# Mutating a minibinder against an ABM domain-containing protein

The target is an ABM domain-containing protein.

Target sequence: MFVICNRIPVAKGHEAEFERLFLERDDSQSQHPLKSFPGFIRNDILRPTREEPYVVLTYWDSKEDFEAWTNSESFREAHRGRGRSEIFAGHPNLEIHEVIKSVVRA

Starting binder sequence: SVWELYDRMPNIFLSLLRDEHGPESVDLIIEKDEDGRILDFVFDFHPGYEPEESPEELVEMFYDWLAIAMAL

The structures and all effects on binding are computed predictions, presumably sensible estimates, and none has been measured.

## 1. What does E60K/D64G do to the starting design?

The modelled interaction gets weaker, so the starting design remains the parent, the best design so far. In its second helix, Glu60 hydrogen-bonds to target His91, while Asp64 bonds to the backbone of target Ser85 and rests against Phe88. The mutant cannot be placed reliably. Reversing one charge and replacing another with helix-loosening glycine could each contribute.

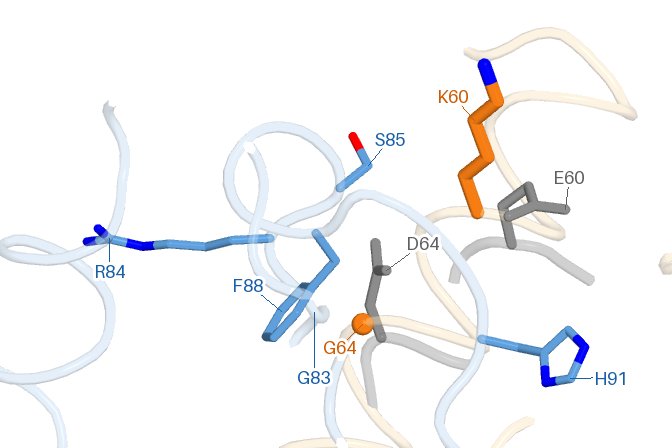
E60K/D64G near target Ser85, Phe88 and His91, with old side chains gray, new ones orange and target residues blue. Each close-up shows one of several predicted models, with close polar atoms joined by dashes; the text goes by what most predictions agree on, which may be fewer bonds.

## 2. Does L5I make a difference?

The modelled interaction is essentially unchanged, and Leu5 stays. From the binder's first helix, either isomer lies against the hydrophobic patch of target Phe66, Leu94 and Ile96, which seems to accept both shapes. Binder Arg8 loses its salt bridge to target Glu67 without an evident net cost.

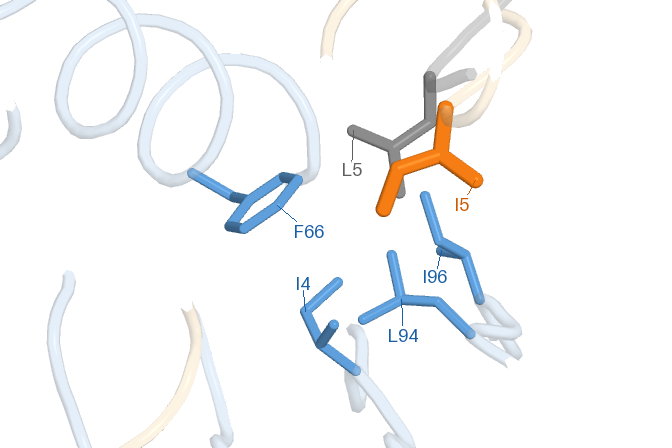
L5I beside target Phe66, Leu94 and Ile96.

## 3. How does S15T/D64H fare?

This pair weakens the modelled interaction and is dropped. In the parent, Ser15 of the first helix hydrogen-bonds to target Arg76, and Asp64 to the backbone of target Ser85. No dependable arrangement emerges for the mutant. Threonine keeps a hydroxyl, whereas histidine replaces a carboxylate with a ring, so D64H is a plausible but unproven cause.

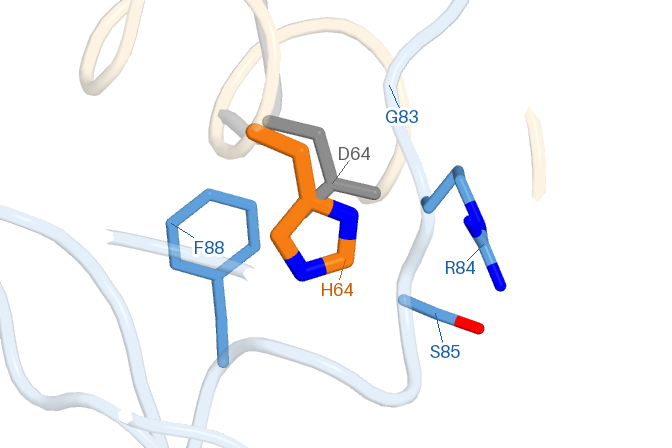
D64H beside target Arg84, Ser85 and Phe88.

## 4. What follows from I68F/M70L?

Predicted binding stays level, and the parent is retained. Both positions lie late in the binder's second helix. Phe68 keeps isoleucine's contacts with target Leu21 and Phe88, reaches Phe22 and Arg82, and adds a backbone hydrogen bond to His79.

Binder Leu70 still meets target Phe66, Trp69 and Leu94 and gains a backbone bond to Thr58, but gives up methionine's contacts with Ile4, Asn6 and Phe75. Gains and losses may cancel, or both mutations may matter little.

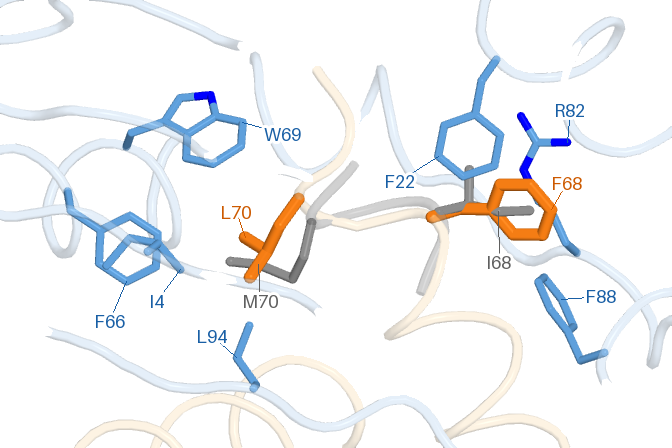
I68F/M70L among target Phe22, Phe66, Trp69, Phe88 and Leu94.

## 5. What happens with I68L?

The modelled interaction holds steady, so Ile68 remains. Leucine at this binder position keeps target Phe88 as a neighbour and trades Leu21 for Arg82. Together with the phenylalanine mutant, this suggests room for several hydrophobic shapes.

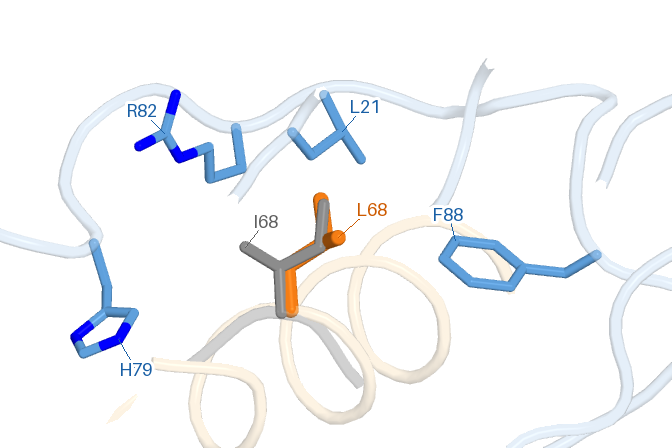
I68L near target Leu21, Arg82 and Phe88.

## 6. How does the binder take W65M/A67L?

The modelled interaction becomes much weaker, and neither mutation is kept. In the parent's second helix, Trp65 lies against target Phe75 and His79, while Ala67 nestles among target Ile8, Phe88 and Pro92 and bonds through its backbone to Asn6. The mutant's position is uncertain. Leucine may overfill alanine's space, and methionine may cover less surface than tryptophan's broad ring.

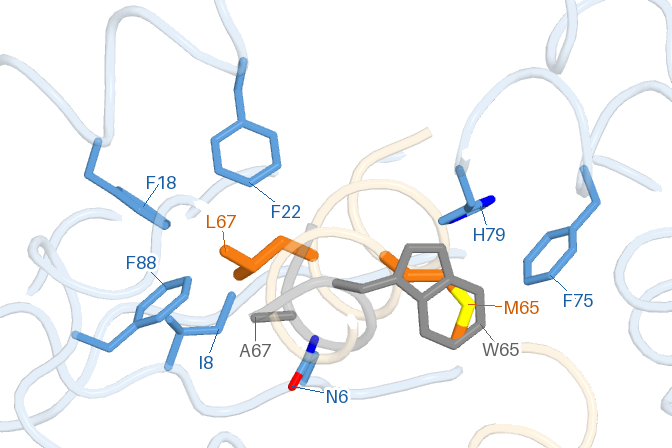
W65M/A67L with target Asn6, Ile8, Phe75, His79 and Phe88.

## 7. What is the effect of M9F/L16Y?

Predicted binding weakens sharply, leaving the parent in place. Along the binder's first helix, Met9 touches target Thr70 and Leu16 touches target Arg76. Rigid aromatic rings might fit poorly where these aliphatic chains sit, but without a trustworthy structure of the mutant, neither mutation can be singled out.

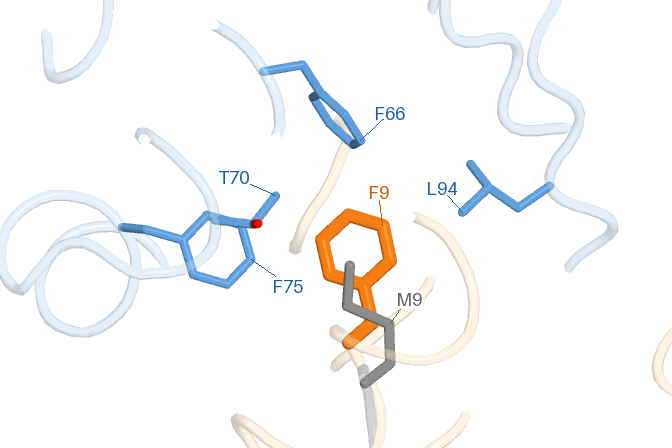
M9F near target Phe66, Thr70 and Phe75.

## 8. Where does V2T/L72Q lead?

The modelled interaction gets stronger, and this mutant becomes the parent. Near the binder's N-terminus, Val2 touched target Glu95, whereas Thr2 has no consistent partner. At the C-terminus, Gln72 preserves leucine's contacts with target Leu34 and Trp69, adds Ala78, and makes a backbone hydrogen bond to His32.

Binder Glu4 also no longer sits near the like-charged target Glu67, although the salt bridge from binder Asp19 to target Arg80 is lost. The new terminal contacts may explain the gain, but the mutations are not tested separately.

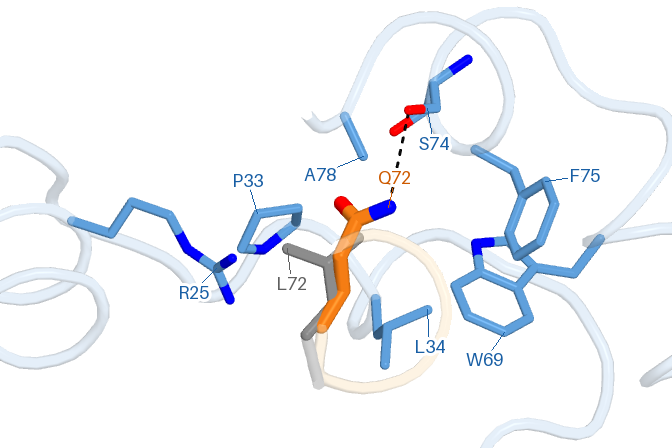
L72Q beside target Leu34, Trp69 and Ala78.

## 9. Does D64E change the picture?

There is no clear change in the modelled interaction, and Asp64 is retained. Like aspartate, the binder's glutamate hydrogen-bonds to the backbone of target Ser85 and touches Phe88; it also leans on Ser85. This target loop apparently accepts a carboxylate at either length.

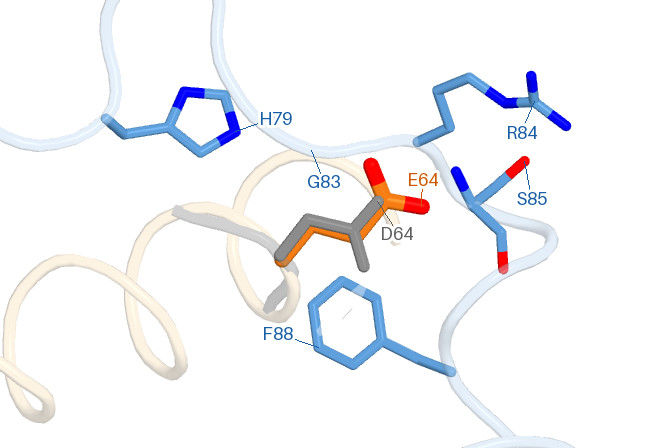
D64E next to target Arg84, Ser85 and Phe88.

## 10. What comes of D64R/A69Y?

A far weaker modelled interaction rules this mutant out, and its placement is unresolved. Arginine removes the binder carboxylate that bonds to target Ser85 and could put positive charge near target Arg84. Tyrosine adds a large ring where binder Ala69, in the second helix, meets target Phe75. Repulsion, crowding or both could be responsible.

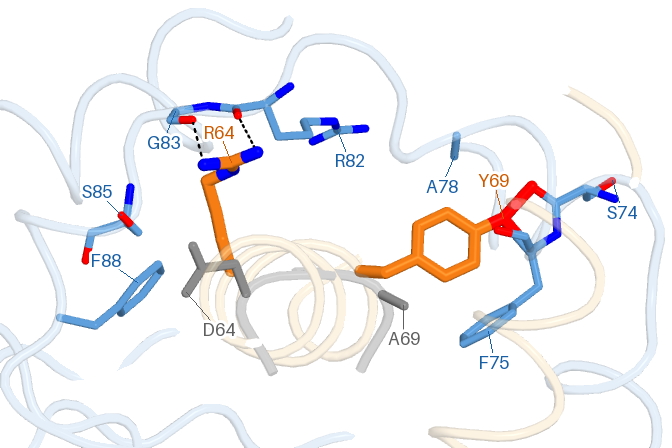
D64R/A69Y with target Phe75, Arg82, Ser85 and Phe88.

## 11. How does L16R/Q72E compare with the parent?

The two are about equal in predicted binding, so the parent stays. Binder Arg16 keeps leucine's contact with target Arg76 and hydrogen-bonds to the backbone of Arg76 and Ala78, but approaches the positive Arg80. Binder Glu72 exchanges glutamine's contacts with target His32, Leu34, Trp69 and Ala78 for a salt bridge to Arg25. Each new attraction comes with a possible cost, which may explain the tie.

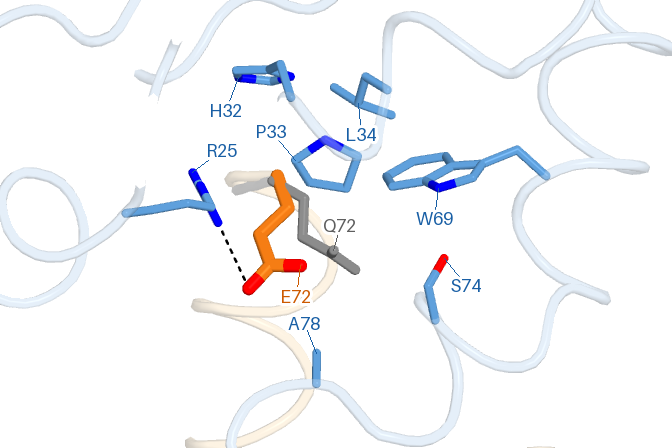
Q72E among target Arg25, His32, Leu34 and Trp69.

## 12. What does E60I/A69D bring?

It greatly weakens the modelled interaction and is discarded. Isoleucine's side chain cannot make the hydrogen bond from binder Glu60 to target His91, and aspartate puts a charge where binder Ala69 meets the nonpolar ring of target Phe75. Either could hurt, though the mutant yields no reliable structure in which to check.

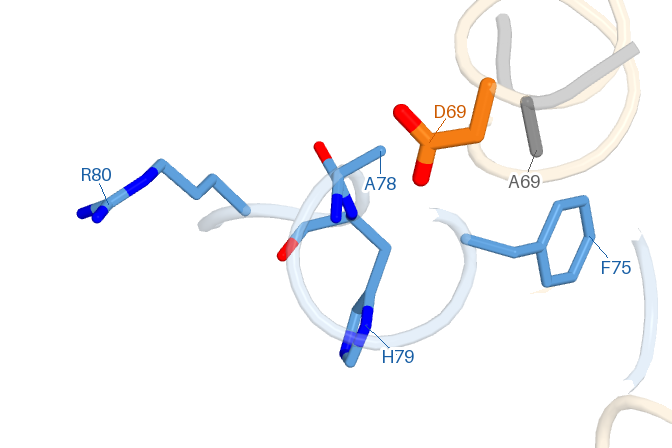
A69D near target Phe75, Ala78 and His79.

## 13. What about E60D/A69M?

The modelled interaction is weaker, and the parent carries on. The shorter binder Asp60 still hydrogen-bonds to target His91 but no longer lies against it. Binder Met69 keeps alanine's contact with target Phe75 and adds packing and a backbone hydrogen bond with His79. Lost packing at position 60 or the cost of accommodating methionine may outweigh those additions.

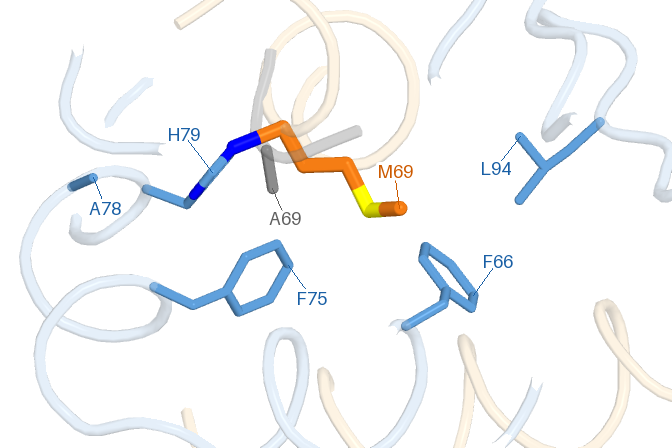
A69M beside target Phe75, Ala78 and His79.

## 14. How does A71S play out?

Serine strengthens the modelled interaction, and A71S joins the parent. At the end of the binder's second helix, Ser71 retains alanine's contacts with target Phe22 and Val56, hydrogen-bonds to Asn6, and makes a backbone bond to Asn43. A small hydroxyl-bearing side chain seems to suit a site that mixes hydrophobic groups with polar strand residues.

Elsewhere, binder Arg8 gains a hydrogen bond to target Thr70, the backbone of binder Met70 bonds to target Asn6, and binder Asp19 recovers its salt bridge with target Arg80.

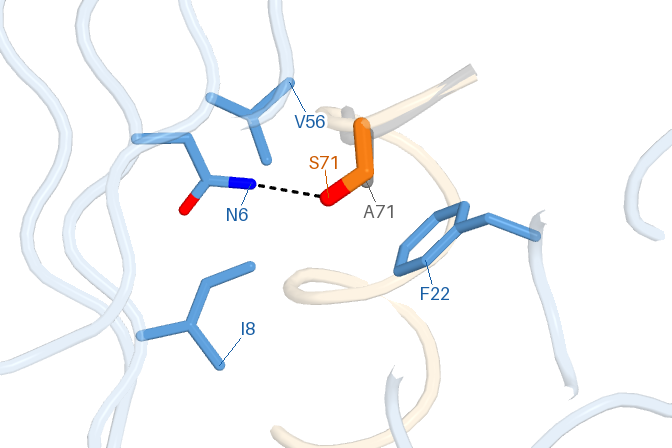
A71S among target Asn6, Ile8, Phe22 and Val56.

## 15. What results from A69K?

The modelled interaction gets much weaker, so Ala69 stays. In this parent, alanine touches target Phe75 and His79; lysine keeps only Phe75. Binder Trp65 loses its hydrogen bond to the backbone of target His79, binder Asp19 its salt bridge to target Arg80, and binder Tyr6 its contact with target Leu94. A long, charged chain probably disturbs the close fit against this target helix.

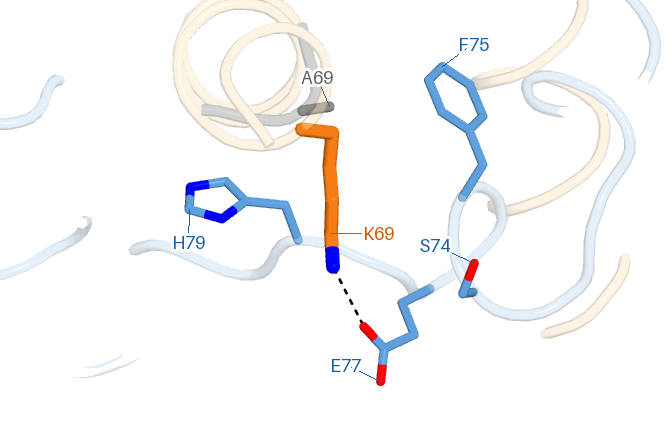
A69K next to target Phe75, Glu77 and His79.

## 16. How does the complex respond to Y6H/D64R?

Predicted binding is far weaker, and the mutant is set aside. Tyr6 in the binder's first helix rests on target Leu94, whereas histidine only grazes Pro92 and Leu94. Binder Arg64 still touches target Phe88 but lacks aspartate's bond to the Ser85 backbone.

The binder shifts, and its Glu60 leaves target His91, which now hydrogen-bonds to binder Tyr63. This fits a preference for an acid at position 64, although Y6H may share the blame.

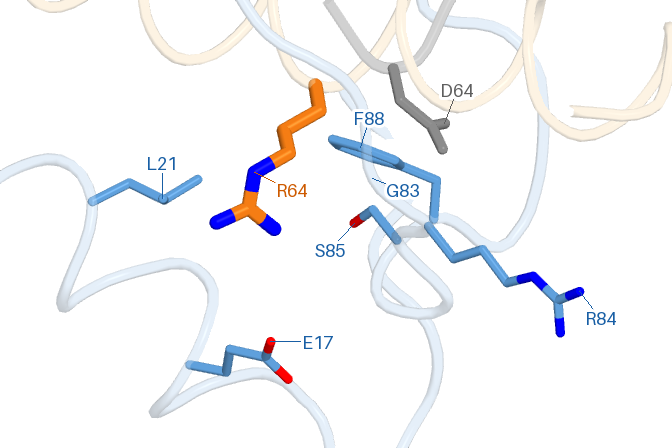
D64R near target Arg84, Ser85 and Phe88.

## 17. What does T2V/P10A do?

The result is a stronger modelled interaction, and both mutations are carried forward. Binder Thr2 only brushed target Glu95, while the restored valine settles against the hydrophobic target Leu94. Neither proline nor alanine at binder position 10 makes lasting contact with the target, but removing proline may steady the first helix. Either effect could account for the gain.

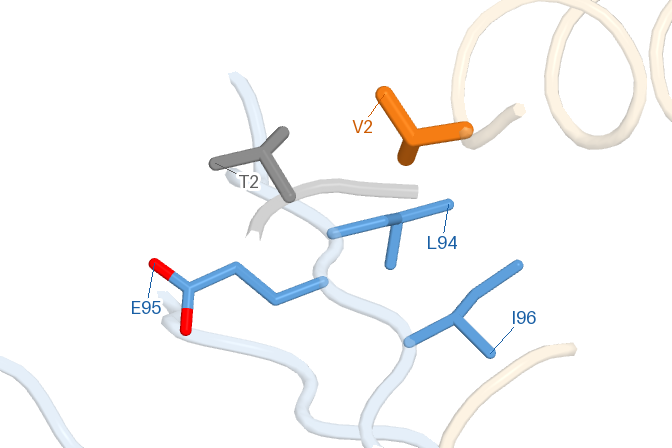
T2V near target Leu94, Glu95 and Ile96, with the old binder overlaid on the new pose.

## 18. How does A69V turn out?

The modelled interaction weakens, and the parent stands. Valine touches target Phe75 and His79 just as alanine does, so its own contacts do not explain the loss. Nearby, binder Trp65 loses its packing against target His79 and binder Ala67 against target Ile8, while binder Arg8 trades its bond to target Thr70 for a salt bridge with Glu67. Even modest added bulk may unsettle the second helix.

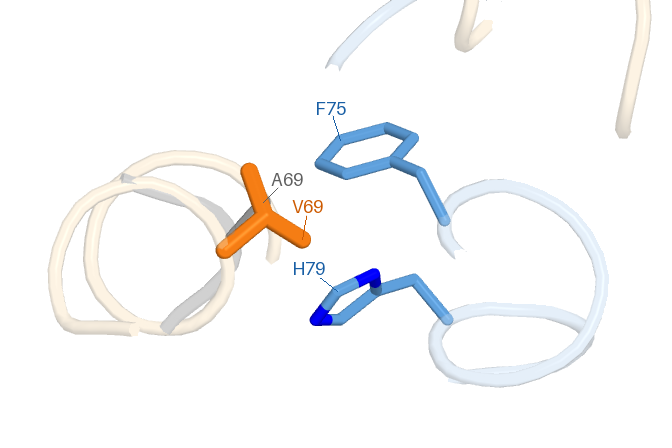
A69V beside target Phe75 and His79.

## The resulting design and what the target favors

The best design is mutant 17, with a far stronger modelled interaction than the start. It carries P10A/A71S/L72Q, position 2 having returned to valine.

Final binder sequence: SVWELYDRMANIFLSLLRDEHGPESVDLIIEKDEDGRILDFVFDFHPGYEPEESPEELVEMFYDWLAIAMSQ

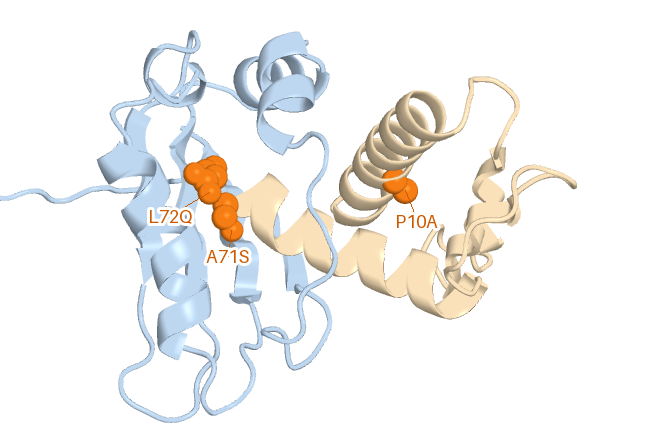
The whole final complex, with the target pale blue, the binder pale orange and side chains that differ from the start as orange spheres.

The predictions favor a hydrophobic face spread over both binder helices. Val2, Leu5, Tyr6, Leu66 and Met70 gather around target Leu94; binder Ile12, Trp65 and Ala69 meet target Phe75; and binder Ala67 and Ile68 meet target Phe88. Binder positions 5 and 68 tolerate other hydrophobic shapes.

Polar groups complete the modelled interface. Binder Arg8 bonds to target Thr70 and Asn71, binder Asp19 pairs with target Arg76 and Arg80, and binder Glu60 bonds to target His91. Position 64 appears to want aspartate or glutamate for the backbone of target Ser85. The clearest single gain is serine at binder position 71, facing target Asn6. Binder Ala10 and Gln72 are supported only as members of pairs, and neither is among the final design's steady contacts.

Above all, the predictions favor keeping binder position 69 as small as alanine, since lysine and even valine weaken the modelled interaction on their own. With less certainty, because the evidence comes from double mutants, they argue against replacing Glu60, removing the acid at 64, enlarging Ala67, giving up Tyr6 or Trp65, and placing aromatic rings at 9 and 16.